The target is a GIY-YIG domain-containing protein from the Patescibacteria group.

Target sequence: MHPCLYVLKSLKNGRFYIGSTSDLERRLKEHFGNKSKYTRETGPYKIVFSQIYETLHEARRAEKWLKSLKDRSFIVRIIQSGRLEKKF

Starting minibinder: MESLLEKLLRIILRVQGLDDDEMIKELVRILDSKDPEKLLEFMKRVPKEQIEFIYSAVYNAVMSSGDKAAIEALKKFLEIAKKAGYGKYFEDFQ

Co-folded model of the target and the binder:
């Protein structure tokens, strides 16, 4: 179990989904298994970013902060670099 | 015994319906070799519709591993893949 921040990209419309979880496999199974109405209608998805944190609290703060930016170009930059350098 | 790279690779591929043990073992060997040409030859054998999903798993596993040599090999892979006409499958990671 590794707390992490993750970003998915819709192959249908190109939108990013930002999330955090203490169990990446379970969460991705939920997204890719079409268990939510949103992911059924906007899928398929691919994972384009993931980053492990020491605690779920840190991962949750990272998720909230990244969502608050509403900045697609910043998301593209961390995908390309593979890291979000800000501490939480 | 399974590395963080192999664990992440299996997790991501399994949830996308691409969890083939022999494929994953070969892919891990290629990634451990740090040989971008071997990775390109592997991707050329993958069904076209699967390439970007497999690469997405590879990219995330390598970047999460923190292995600087593996990261560097992956950057070299992107360069040769683009020259070979495979760039469209990897646009999100360039």
């Amino acid at each position: 179990m590794h707390p992490c921040l993750y970003v998915l990209k819709s192959l249908k419309n190109g939108r990013f989904y930002i999330g955090s979880t203490s169990d990446l496999e379970r969460r991705l199974k939920e997204h890719f298994g079409n268990k939510s109405k949103y992911t059924r209608e906007t899928g398929p998805y691919k994972i384009v970013f993931s980053q492990i944190y020491e605690t779920l609290h840190e991962a949750r703060r990272a998720e909230k902060w990244l969502k608050s930016l509403k900045d697609r170009s910043f998301i593209v930059r961390i995908i390309q670099s593979g890291r979000l350098e800000k501490k939480f | 015994m399974e590395s963080l790279l192999e664990k992440l690779l299996r997790i991501i591929l399994r949830v996308q319906g691409l969890d083939d043990d022999e494929m994953i073992k070969e892919l891990v060997r290629i990634l451990d070799s740090k040989d971008p040409e071997k990775l390109l030859e592997f991707m050329k054998r993958v069904p076209k519709e699967q390439i970007e999903f497999i690469y997405s798993a590879v990219y995330n596993a390598v970047m999460s591993s923190g292995d600087k040599a593996a990261i560097e090999a992956l950057k070299k892979f992107l360069e040769i893949a683009k020259k070979a006409g495979y760039g469209k499958y990897f646009e999100d990671f360039q």

All structures and binding effects here come from computation rather than measurement.

The first step, K7E/I12F, makes the design a better predicted binder and becomes the parent. Both positions lie in binder helix 1. K7 has no steady partner, whereas E7 hydrogen-bonds to target H2. I12 touches only target I47, while F12 also reaches L24 and L28, plausibly covering that hydrophobic patch more fully. Either substitution could supply the gain.

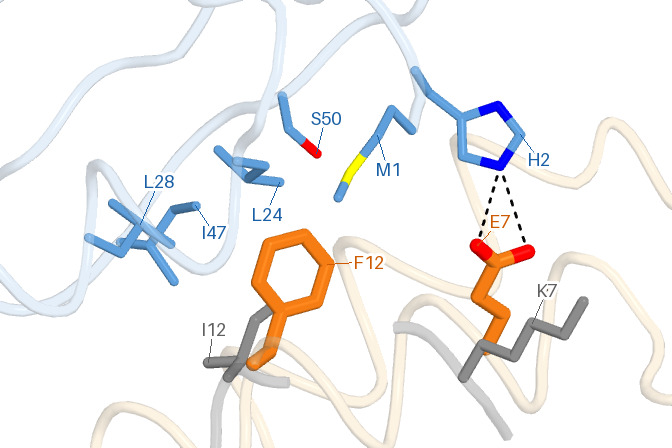
K7E/I12F near target H2, L24, L28 and I47, with old side chains gray, new ones orange and target residues blue. Each close-up shows one of several predicted models, with close polar atoms joined by dashes; the text counts only contacts that most of the models share.

F12V/R14Q gives a far poorer predicted binder, so the parent stays. The variant cannot be placed reliably on the target. Valine probably falls short of the patch F12 covers, and glutamine lacks the charge behind R14's salt bridge to target E25.

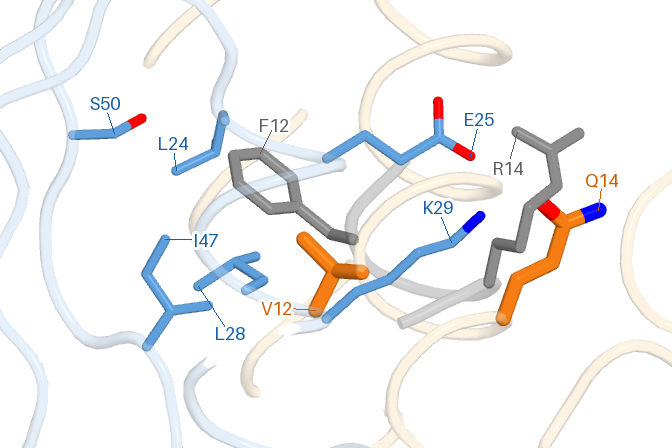
F12V/R14Q beside target L24, E25, L28, K29 and I47.

L4H/E52R is also a far poorer predicted binder, again with no dependable placement. In the parent, L4 in helix 1 rests against target H2 and I52, and E52 in helix 4 pairs with target K46. Histidine is less hydrophobic than leucine, and arginine could repel that lysine.

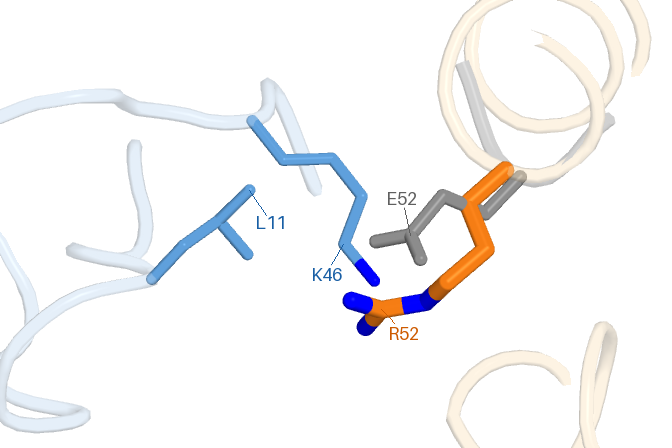
E52R laid onto the parent's pose, near target L11 and K46.

With M63I/F93Y, the design is a poorer predicted binder. I63 keeps methionine's contact with target G82, but loop residue Y93 touches only target I79, where phenylalanine also meets V48. The added hydroxyl may suit this nonpolar spot badly, though binder S64 also loses its hydrogen bond to target S50.

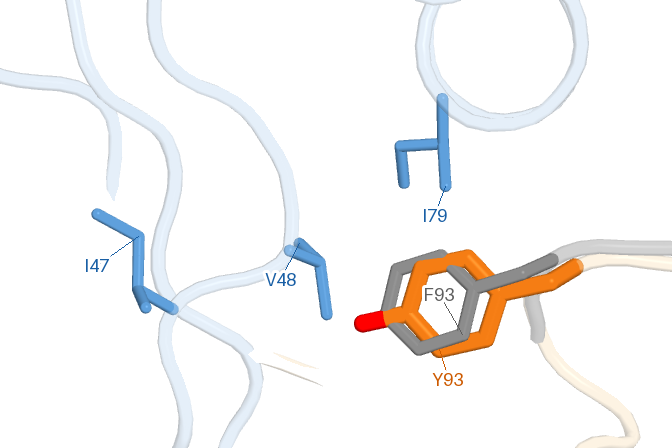
F93Y beside target I47, V48 and I79.

Next, E7S/V15W yields a poorer predicted binder. S7 gives up the hydrogen bond to target H2. V15 lies against target E25, L28, K29 and F32; tryptophan leaves E25 and K29 and reaches L8 and Y45 through I47, while binder Q16 loses target F32. Touching more of the target does not ensure a gain.

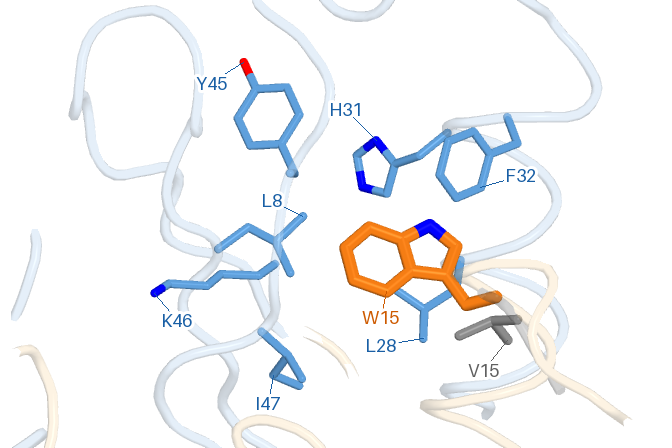
V15W among target L8, L28, F32, Y45, K46 and I47.

Y59L, in helix 4, produces a poorer predicted binder. Tyrosine hydrogen-bonds to the backbone of target I79 and Q80, while leucine finds no lasting contact. The position seems to need a long side chain with a hydrogen-bond donor.

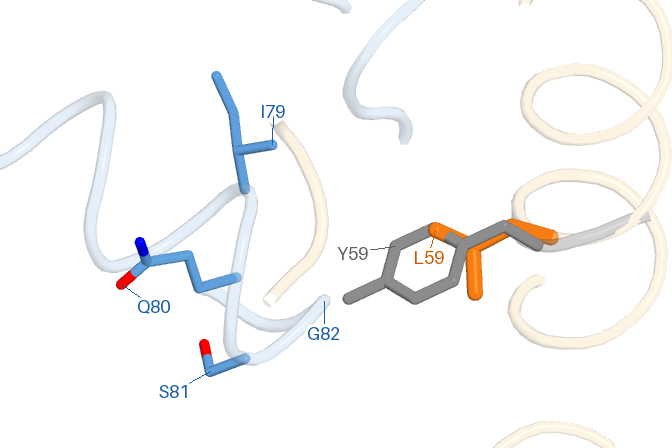
Y59L near target I79 through G82.

V15Q makes a poorer predicted binder too. Glutamine keeps valine's contacts with target L28, K29 and F32 and hydrogen-bonds to the K29 backbone, but loses E25. Binder Q16 trades target F32 for a bond to the Y45 backbone. The new polar contacts apparently do not replace valine's compact nonpolar fit.

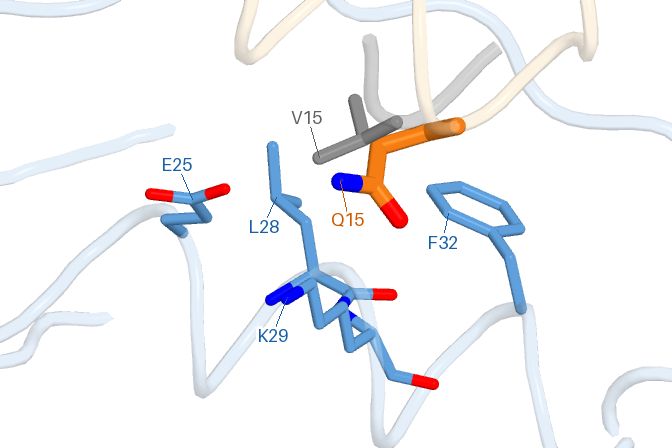
V15Q against target E25, L28, K29 and F32.

The step to F53Y/M63G gives a poorer predicted binder, whose placement is uncertain. The parent's F53 touches target L11, and its M63 touches target G82. Tyrosine adds polarity at a hydrophobic contact, while glycine removes a side chain and may loosen helix 4.

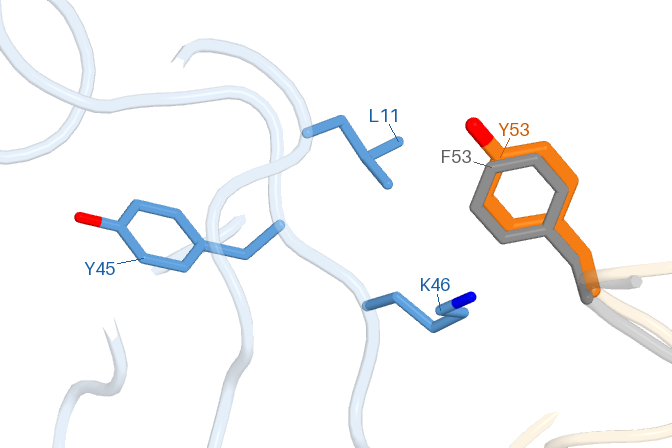
F53Y near target L11, Y45 and K46.

L4I/Q16M, in helix 1, comes out as a poorer predicted binder. Position 4 still touches target H2 and I52, and position 16 still touches target F32. Binder S56 loses its packing against target K46, but otherwise the contacts leave this result unexplained.

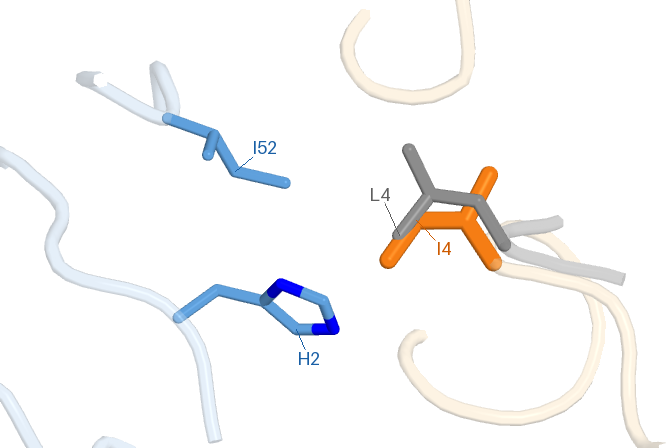
L4I beside target H2 and I52.

S64N, still on the K7E/I12F background, is a far better predicted binder and becomes the parent. From helix 4, serine hydrogen-bonds only to the backbone of target S50. Asparagine keeps that bond, adds bonds to the target's S50 side chain and I52 backbone, and nestles against I52. Its amide both donates and accepts, which likely suits this strand's exposed backbone. The gain comes despite lost contacts at binder L4, Y59 and N60.

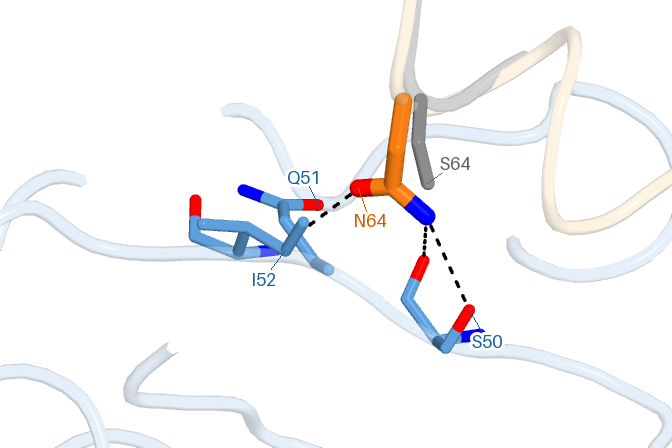
S64N along target S50, Q51 and I52.

F53D/N64E turns this parent into a far poorer predicted binder. It docks differently: D53 leaves target L11 for S22, R27 and R60, and E64 leaves target S50 and I52 for R15 and Y17. The acids find salt bridges, but these apparently cannot make up for the original interface.

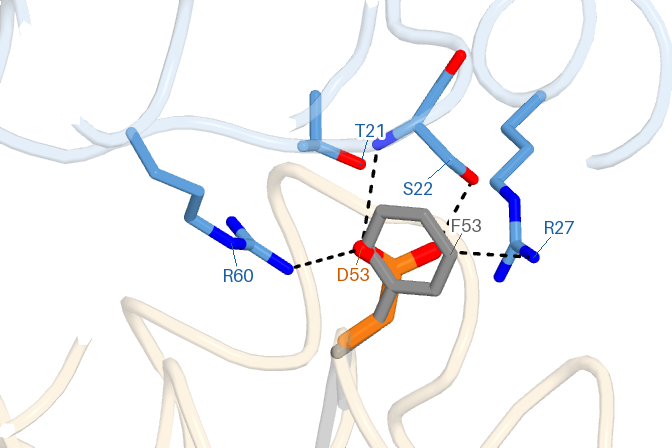
F53D near target S22, R27 and R60, with the parent laid onto the new pose.

Back in helix 1, I11K gives a poorer predicted binder. Isoleucine leans on target E25; lysine, despite its complementary charge, holds no steady contact. Binder F12 also loses target L28, and binder R14 and V15 lose target K29, suggesting that I11 helps seat the helix.

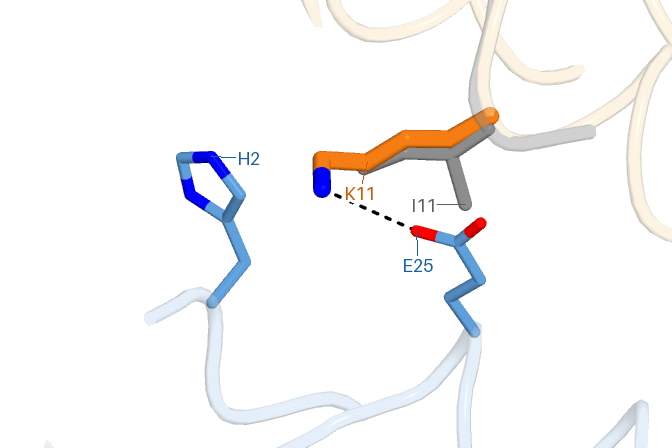
I11K near target H2 and E25.

The substitution N60Y makes a far poorer predicted binder. From helix 4, asparagine hydrogen-bonds to the target's I47 and S50 backbone and the S50 side chain. Tyrosine instead lies across target V48 through S50 and bonds to the V48 backbone, while binder N64 loses its bond to the target S50 side chain. The ring probably disrupts a closely fitted polar network.

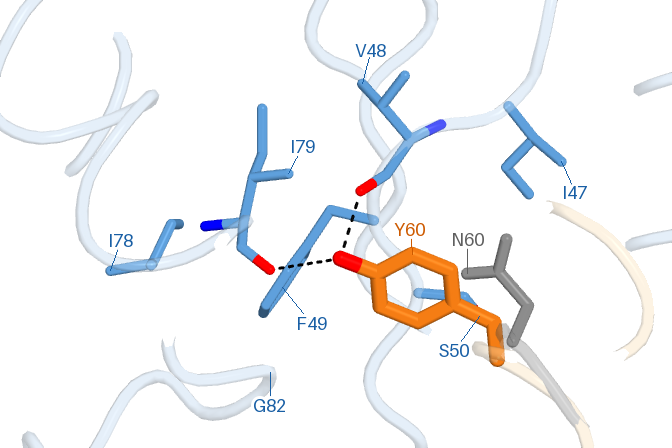
N60Y beside target I47 through S50, I79 and G82.

E52G/Y59R is a better predicted binder and takes over as parent. G52 gives up glutamate's salt bridge and only grazes target K46, which binder F93 now touches. R59 hydrogen-bonds to the backbone of target I79 and Q80, where the preceding parent's tyrosine reaches I79 and G82. Arginine plausibly suits the free carbonyls at the end of this target helix, but neither substitution is tested alone.

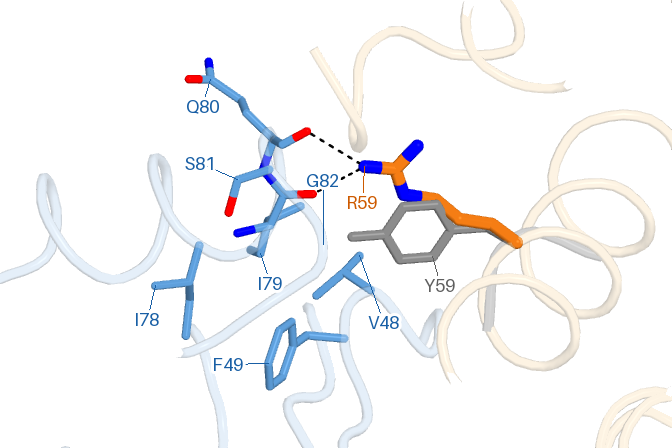
Y59R near target V48, F49 and I78 through G82.

From there, G17E/N64L gives a far poorer predicted binder. Loop position 17 has no steady target contact before or after. L64 lies against target S50, Q51 and I52 but cannot make asparagine's hydrogen bonds. That loss is the likelier cause, although replacing a loop glycine could also strain the binder.

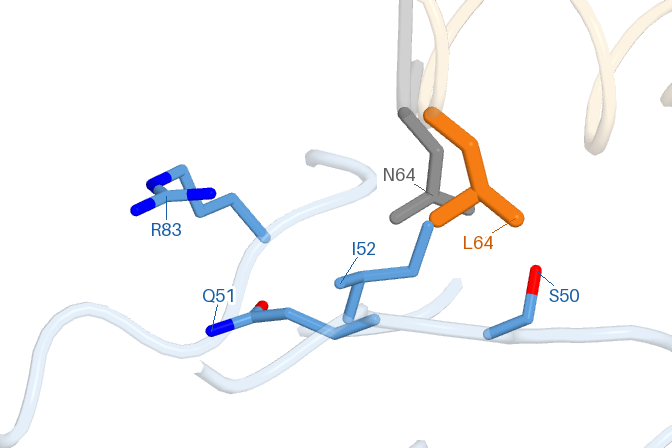
N64L beside target S50, Q51, I52 and R83.

L18D/M63D results in a far poorer predicted binder. M63 rests on target G82 and bonds through its backbone to R83, whereas D63 only brushes R83. The binder shifts, and its D92 loses packing against target K9 and K46. Neither residue at loop position 18 steadily touches the target, so any effect there is presumably on the binder's fold.

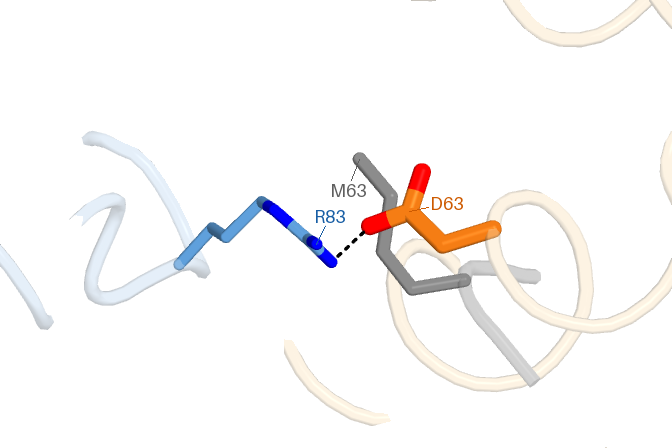
M63D near target R83, with the parent laid onto the new pose.

The best design overall carries K7E/I12F/E52G/Y59R/S64N and is a far better predicted binder than the start, with a confidently modelled interface.

Final sequence: MESLLEELLRIFLRVQGLDDDEMIKELVRILDSKDPEKLLEFMKRVPKEQIGFIYSAVRNAVMNSGDKAAIEALKKFLEIAKKAGYGKYFEDFQ

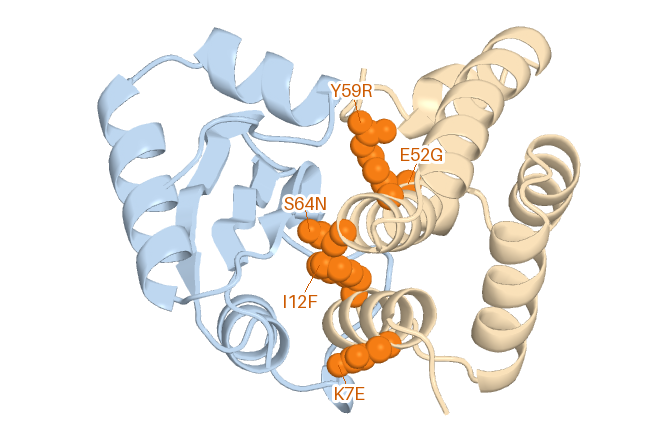
The final complex, with the target pale blue, the binder pale orange and side chains that differ from the start as orange spheres.

Most clearly, the predictions favor asparagines at binder positions 60 and 64, hydrogen-bonding along the target strand from I47 to I52 with support from binder S56. Nearby they favor a long donor at 59, arginine or tyrosine, for the backbone around target I79, and methionine at 63 against target G82.

On helix 1, the favored pattern is nonpolar I11, compact V15 and aromatic F12, with R14 pairing with target E25 and E7 bonding to target H2. Binder F53 and F93 cover target L11 and V48 respectively, and binder D92 pairs with target K9 and K46. The evidence is firmest at binder positions 11, 15, 59, 60 and 64, each changed alone.

The predictions disfavor lysine at 11, glutamine at 15, leucine at 59 and tyrosine at 60. Paired substitutions also caution against bulk at 15, acids at 53, 63 and 64, and trading the hydrogen bonds of N64 for hydrophobic contact alone.